Client: My target is the bacterial arsenical resistance operon repressor ArsD: MQSSTSSGDSVVASTGEAVKVEIFDPPMCCPTGLCGPAVDPTLLEVHATVLKLKNEYAGRASLERYVLGQQAAKFMQQPEVFRRLKAEGVAVLPLTTVNGRIVKERSYPSYAELRRWLDGDGSSS

My starting design is this minibinder: DEYDEFDEEDLIEFIKIMIEALKKNGWYRNPRIFRYYFRELLRLFRHMRREEKEELMKEFEKMVKKA

Co-folded model of the target and the binder:
């Protein structure tokens, strides 16, 4: 028997495998939620933070945002996100995942949290 | 398209989540949210059996008429 049956061996090669951080937003009137004269300060901060970190980590890690009702397939493609939506509905959003594992819910991550995850520290709870 | 990889049970369940959220939060009253949301729902509906699609579309139409 030459096939590997160990479930852990599939993670052997991390070479070229960048950390992927994904933020799953509730529906918004535009892709950033920054629409109209009264801009939500939290969304403004998240937008600026994500833009800065995407640029800083280009080629080393990825940071993406998806909006329910604009990129629905992304929500279905992450089994943990879909499971939480089935259980709790959209009240669980926003969600943040690191390589498909939920690390934050019902709130946006801070700059420091995102940086830590993008660096591949893995010390999230 | 990207929805081809999902079985119909998952699509139906996700569409129900989207419709309930739209109803609960009154997002059908915001034309910009509704435009994007409806377009995405139509893409999902395309991958469903006719009878399931018709039932969900009836629910959606009732919501629009209430607006």
């Amino acid at each position: 028997m030459q096939s590997s049956t160990s479930s852990g061996d599939s993670v052997v090669a991390s070479t070229g495998e960048a950390v992927k951080v994904e933020i799953f937003d509730p529906p918004m009137c535009c892709p950033t939620g920054l629409c109209g004269p009264a801009v939500d300060p939290t969304l403004l901060e998240v937008h600026a933070t994500v833009l800065k970190l995407k640029n800083e980590y280009a080629g080393r890690a990825s940071l993406e945002r998806y909006v329910l009702g604009q990129q629905a397939a992304k929500f279905m493609q992450q089994p943990e996100v879909f499971r939480r939506l089935k259980a709790e509905g959209v009240a669980v959003l926003p969600l943040t995942t690191v390589n498909g594992r939920i690390v934050k819910e019902r709130s946006y991550p801070s700059y420091a949290e995102l940086r830590r995850w993008l660096d591949g520290d893995g010390s999230s709870s | 398209d990207e929805y081809d990889e999902f079985d119909e049970e998952d699509l139906i369940e996700f569409i129900k989540i989207m419709i309930e959220a739209l109803k609960k939060n009154g997002w059908y009253r915001n034309p910009r949210i509704f435009r994007y949301y409806f377009r995405e729902l139509l893409r999902l509906f395309r991958h469903m059996r006719r009878e399931e699609k018709e039932e969900l579309m009836k629910e959606f139409e009732k919501m629009v008429k209430k607006a």

How does it sit?

Consultant: The structures and binding effects are all computed rather than measured, so they may be mistaken. The binder's opening loop lays Y3 and F6 against the target helix carrying A72, A73, M76 and Q77. Its first helix sets F14 and I17 into a largely hydrophobic patch around target F82 and L85. Binder W27 and the second helix meet the target loops around P27 and G69.

Client: Comment on whether W27Y with Y37M favours or disfavours binding.

Consultant: The pair is predicted to do neither. Both binder positions still touch target P27. Binder M37 gives up target G69, while binder Y36 picks up target C29 and C30, perhaps compensating. The start remains the working design.

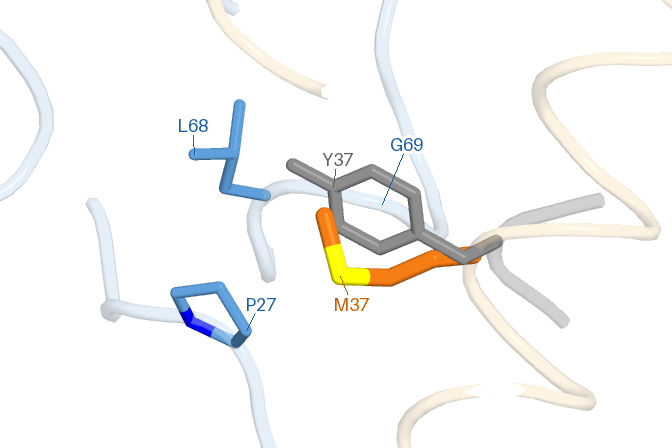
Y37M near target P27, L68 and G69, with the old side chain gray, the new one orange and target residues blue. Each close-up shows one of several predicted models, with close polar atoms joined by dashes; the text counts only contacts that most of the models share.

Client: Classify the effect of F14M, W27Y and Y36N on binding.

Consultant: Increased, by prediction, and all three enter the working design. Binder M14 keeps target L68, M76 and F82 but releases A72, F75 and L85; flexible methionine may fit there more easily than a rigid ring. Binder N36 trades packing against target Q70 for a hydrogen bond to the target C29 backbone, and binder Y27 stays on target P27. No replacement can take sole credit.

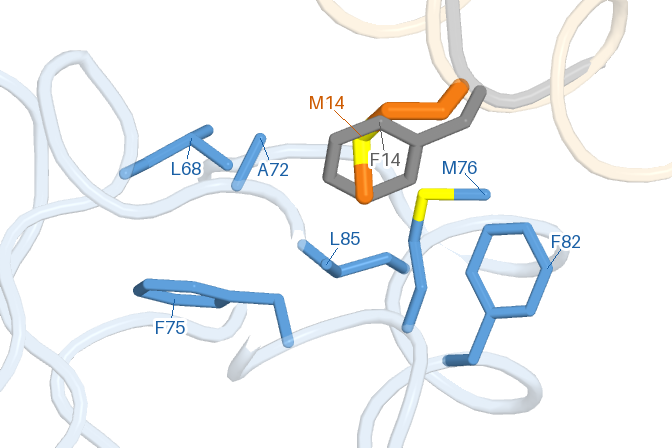
F14M among target L68, A72, F75, M76, F82 and L85.

Client: Tell me plainly whether M14F, Y27T and E40D help or harm.

Consultant: They harm predicted binding greatly, and are dropped. Binder F14 regains target A72 and F75, but little T27 loses target P27. Binder D40, a carbon shorter than glutamate, loses the hydrogen bond to the target A72 backbone and only grazes the adjoining loop. Lost reach is a plausible cause.

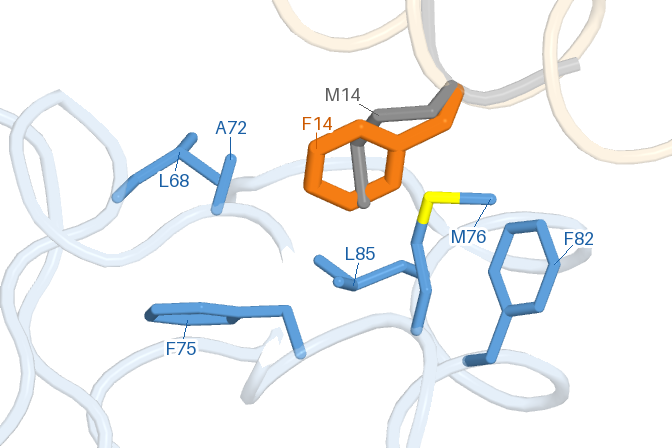
M14F among target L68, A72, F75, M76, F82 and L85.

Client: Will E13K, Y27W and E40R let the binder engage the target more strongly?

Consultant: No, less strongly in the prediction, so none is kept. Binder K13 puts a positive charge beside target K86, and binder R40 forfeits the bond to the target A72 backbone. Those costs may outweigh binder W27 spreading onto target M28 and C29, and a new salt bridge from binder D10 to target K86.

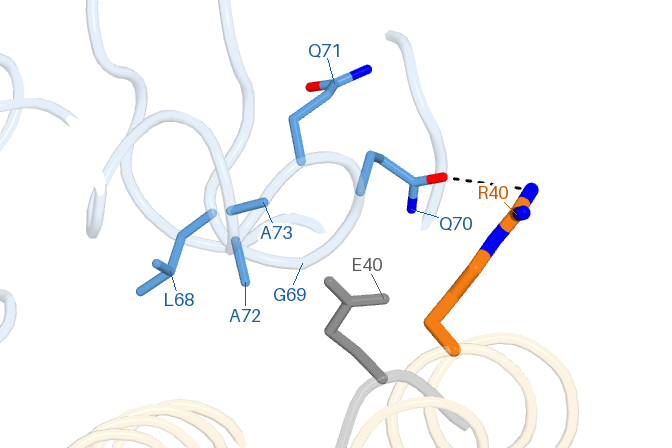
E40R beside the target stretch from L68 to A73.

Client: Will the target be bound less tightly after A21L and Y27S?

Consultant: Yes, less tightly, as modelled, and the working design stands. Binder L21 keeps target V90 and reaches target P27, but binder S27 leaves that proline. Aromatic rings stack well on proline, and the leucine may be a poor substitute.

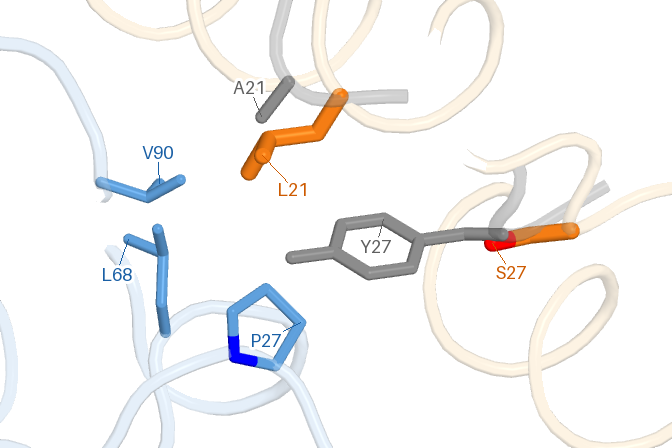
A21L and Y27S near target P27, L68 and V90.

Client: Does Y37M with E40T favour or disfavour binding?

Consultant: It favours predicted binding, and both are carried forward. Binder T40 hydrogen-bonds to the target backbone at G69, where glutamate uses A72. Binder M37 keeps target P27 but vacates G69, possibly making room for threonine, and binder M14 gains target A72. Y37M also appears in the neutral first trial, which hints at threonine or the pairing without proving either.

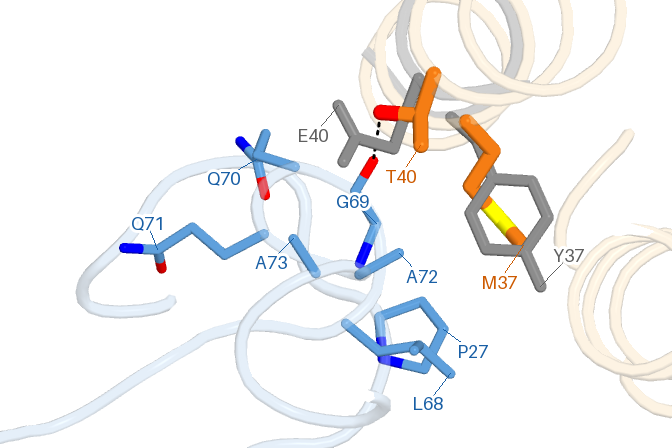
E40T and Y37M with target P27 and L68 through A73.

Client: How would you classify binding after F6R, E13R and L44F?

Consultant: Sharply decreased, by prediction, so they are set aside. Binder R6 abandons the ring's contacts with target A73, M76 and Q77, and binder R13 brings like charge near target K86. Binder F44 gains target A72 and M76, but binder E2 and Y3 slip off target A73, suggesting a loosened opening loop.

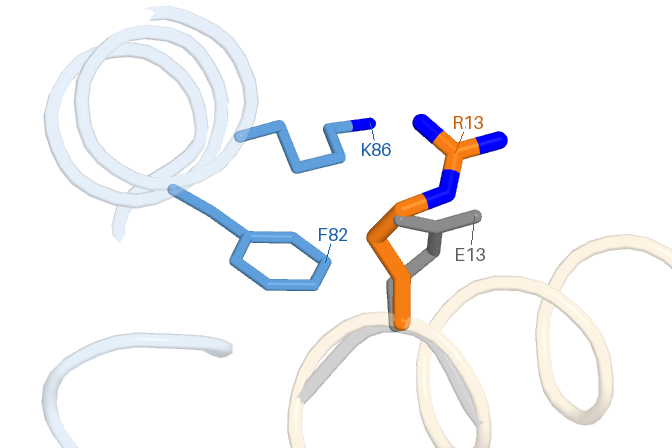
E13R beside target F82 and K86.

Client: Plainly, do E2M and L11W help or harm?

Consultant: They harm modelled binding badly, and neither stays. Binder M2 adds target Q77 and binder W11 settles on target M76, yet binder Y3 loses target A72, A73 and M76. The bulky tryptophan may crowd out the tyrosine, so that new contacts cost more valuable ones.

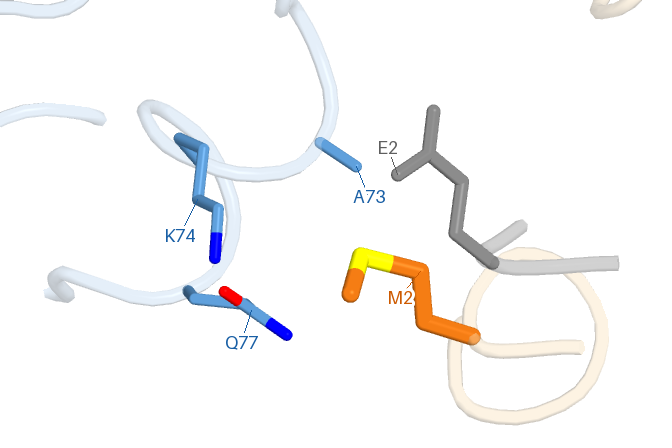
E2M near target A73, K74 and Q77.

Client: Will Y3F and I15V make the binder engage more strongly?

Consultant: No, about as strongly in the prediction, leaving the working design as it is. Binder F3 covers target A72, A73 and M76 just as tyrosine does, so the ring seems to matter more than its hydroxyl. Binder position 15 has no lasting target contact either way. Binder N36 loses its bond to target C29 without evident cost.

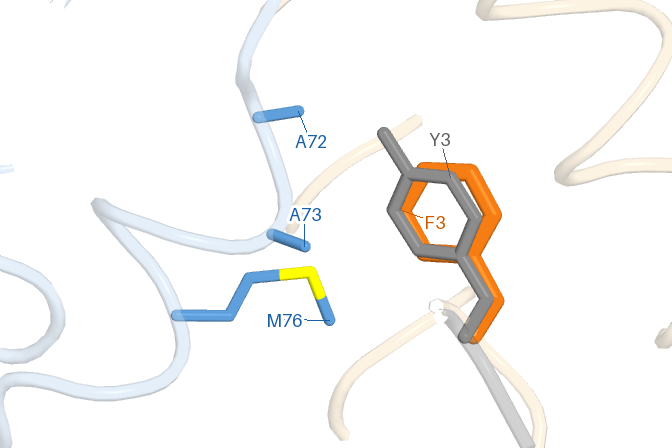
Y3F against target A72, A73 and M76.

Client: Will the target be held less tightly after Y3F, E13D and K66L?

Consultant: No, about equally tightly, as computed, and none is adopted. Binder F3 again preserves the ring's contacts, and binder L66 stays off the interface. Binder D13 gains target F82 and a salt bridge with target K86, but that attractive pairing brings no clear net benefit.

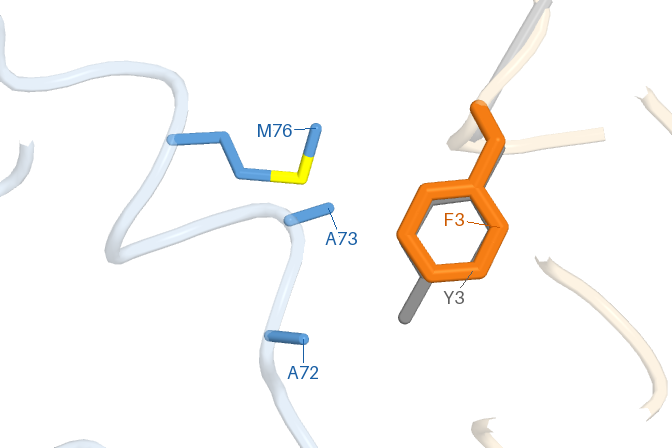
Y3F beside target A72, A73 and M76.

Client: Comment on whether F6L, E13K and N36D favour or disfavour binding.

Consultant: They are predicted to disfavour it, and are discarded. The smaller binder L6 retains only target M76, while binder K13 again faces positive target K86. Binder D36 hydrogen-bonds to target Q70 instead of C29. Binder Y3 also loses target M76, and binder E5 its bond to target Q77, so poorer loop packing and repulsion may both contribute.

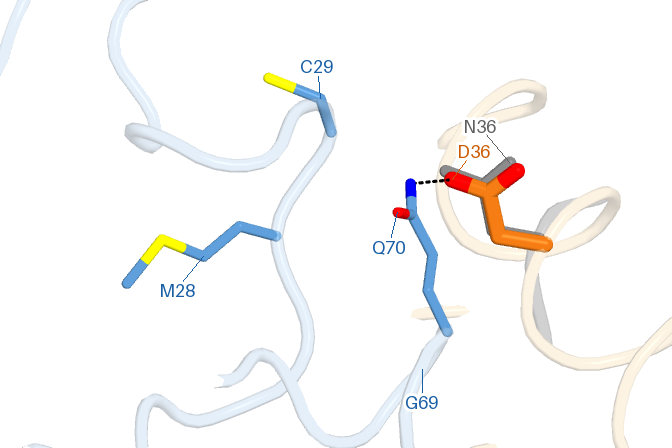
N36D near target M28, C29, G69 and Q70.

Client: Is binding increased, decreased or unchanged by E2M, N30S and M37Y?

Consultant: Decreased, by prediction, so the working design holds. Binder M2 keeps target A73, binder S30 loses a faint touch on target C29, and binder Y37 regains target G69. Binder Y3 gains a bond to the target A73 backbone but loses target A72, and binder I33 leaves target P27. These mixed shifts single out no cause.

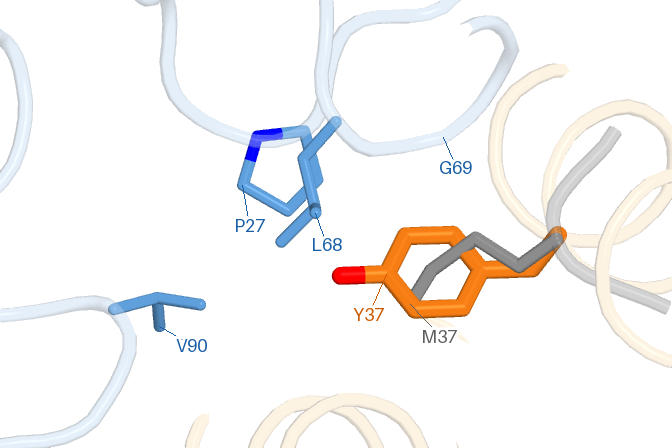
M37Y near target P27, L68, G69 and V90.

Client: Tell me whether Y3I with I33M helps or harms.

Consultant: It harms predicted binding severely, and is not kept. Binder I3, though hydrophobic, holds none of the ring's contacts with target A72, A73 and M76, which suggests shape and reach matter. Binder M33 also loses target C29, and binder Y27 comes off target P27, so the blame may be shared.

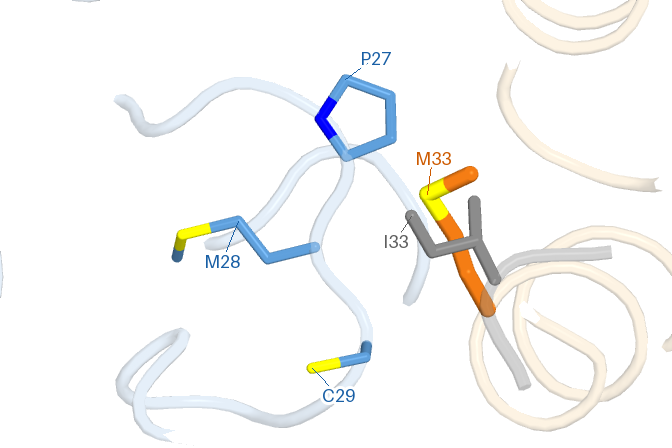
I33M against target P27, M28 and C29.

Client: Will Y3R, I33F and N36T give stronger engagement?

Consultant: No, far weaker in the prediction, and all are dropped. Binder R3 leaves the nonpolar target patch, an unlikely home for a charge. Binder F33 keeps target C29 but loses P27 and M28, while binder T36 loses the backbone bond and merely brushes target Q70.

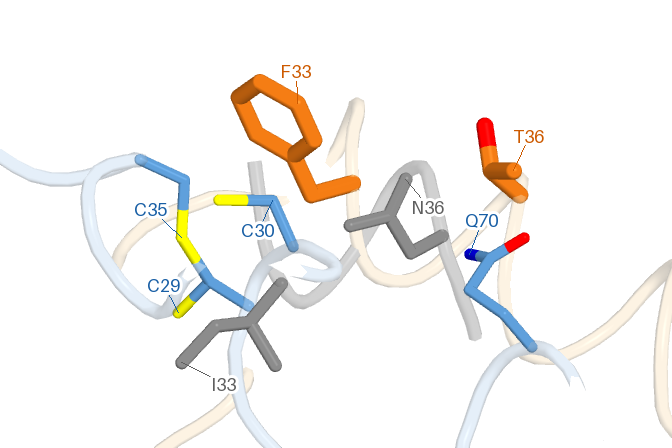
I33F and N36T near target C29, C30, C35 and Q70, with the old binder overlaid on the new pose.

Client: Will the target be bound less tightly after E5Q, I33F and M37F?

Consultant: Yes, less tightly, as modelled, so nothing is carried forward. Binder Q5 loses the hydrogen bond to target Q77, though binder F37 adds target G69. Binder F33 again holds only target C29, from which binder R32 and N36 detach. A ring may fit this loop less well than compact isoleucine.

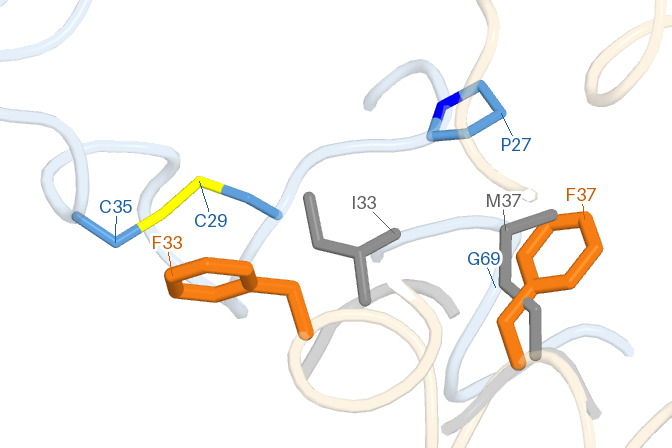
I33F and M37F near target P27, C29, C35 and G69, with the old binder overlaid on the new pose.

Client: Do F6W, M18I and T40N favour or disfavour binding?

Consultant: They strongly disfavour predicted binding, and the working design stays. Binder W6 keeps target M76 and Q77 but loses A73, and its bulk may be why binder Y3 leaves target M76. Binder N40 touches target G69 and Q70 without threonine's backbone bond. Binder position 18 remains marginal.

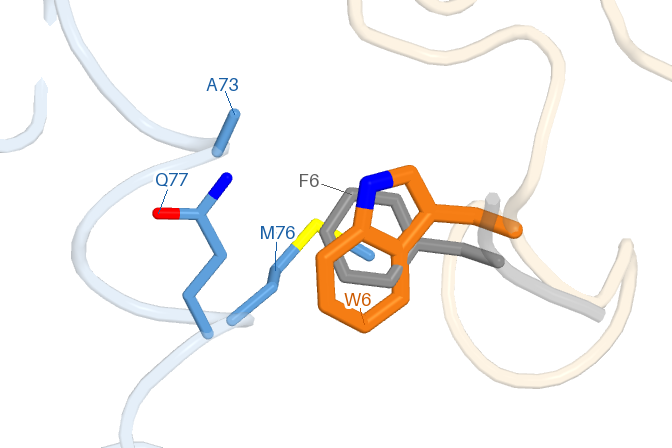
F6W beside target A73, M76 and Q77.

Client: Classify the effect of D4A, I15V and K62E.

Consultant: Predicted binding is increased, and all three join the working design. None has a lasting target contact before or after. Binder Y3 regains its bond to the target A73 backbone, but that also happens in losing trials, so the contacts do not explain the gain.

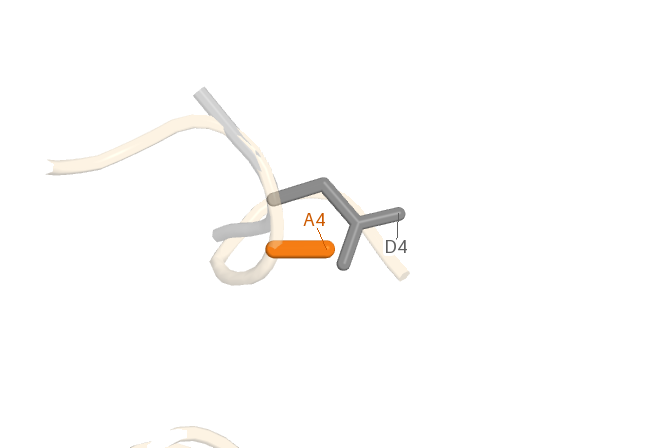
D4A, with no target residue near enough to be drawn.

Client: Do E2P, I19L and L44M help or harm?

Consultant: Neither, really, by prediction, so they are not adopted. Binder P2 rests on target A73 as glutamate does, and binder position 19 stays off the interface. Binder M44 loses target M76 while binder L11 gains it, possibly an even exchange.

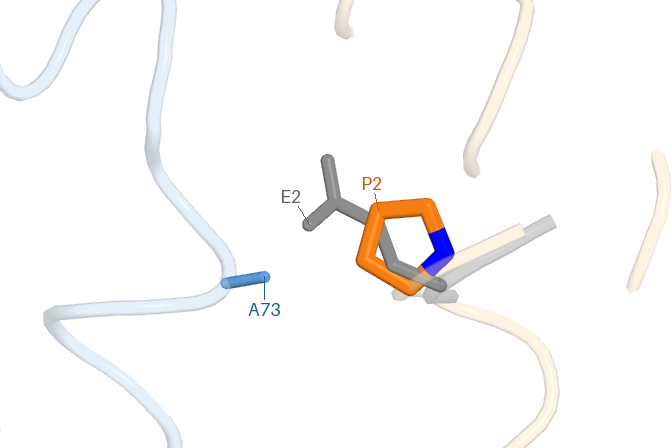
E2P beside target A73.

Client: Which design is best overall?

Consultant: The one carrying D4A, F14M, I15V, W27Y, Y36N, Y37M, E40T and K62E. It is predicted to bind far better than the start, with a confidently modelled interface. Its sequence is: DEYAEFDEEDLIEMVKIMIEALKKNGYYRNPRIFRNMFRTLLRLFRHMRREEKEELMKEFEEMVKKA

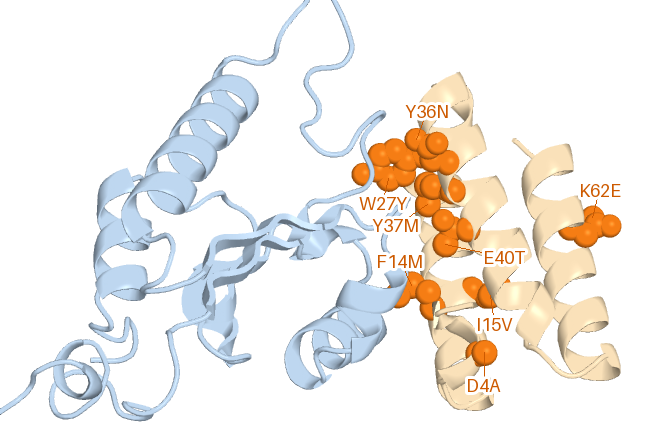
The whole final complex, with the target pale blue, the binder pale orange and side chains differing from the start as orange spheres.

Client: What does this target want from a binder?

Consultant: Because the replacements come in groups, each preference is an inference. The predictions favour tyrosine or phenylalanine at binder position 3 and phenylalanine at 6, covering the target helix around A73 and M76. Binder M14 and I17 supply nonpolar packing around target F82. For the target loop from P27 to C29, they favour an aromatic ring at binder position 27, isoleucine at 33 and methionine at 37, with asparagine nearby at 36. Binder position 40 does best with a side chain that hydrogen-bonds to the target backbone, as threonine does at G69, and position 13 with an acid facing target K86.

The predictions argue against positive charge at binder position 13, small polar residues at 27, a ring at 33, losing the rings at 3 or 6, and added bulk that dislodges binder Y3.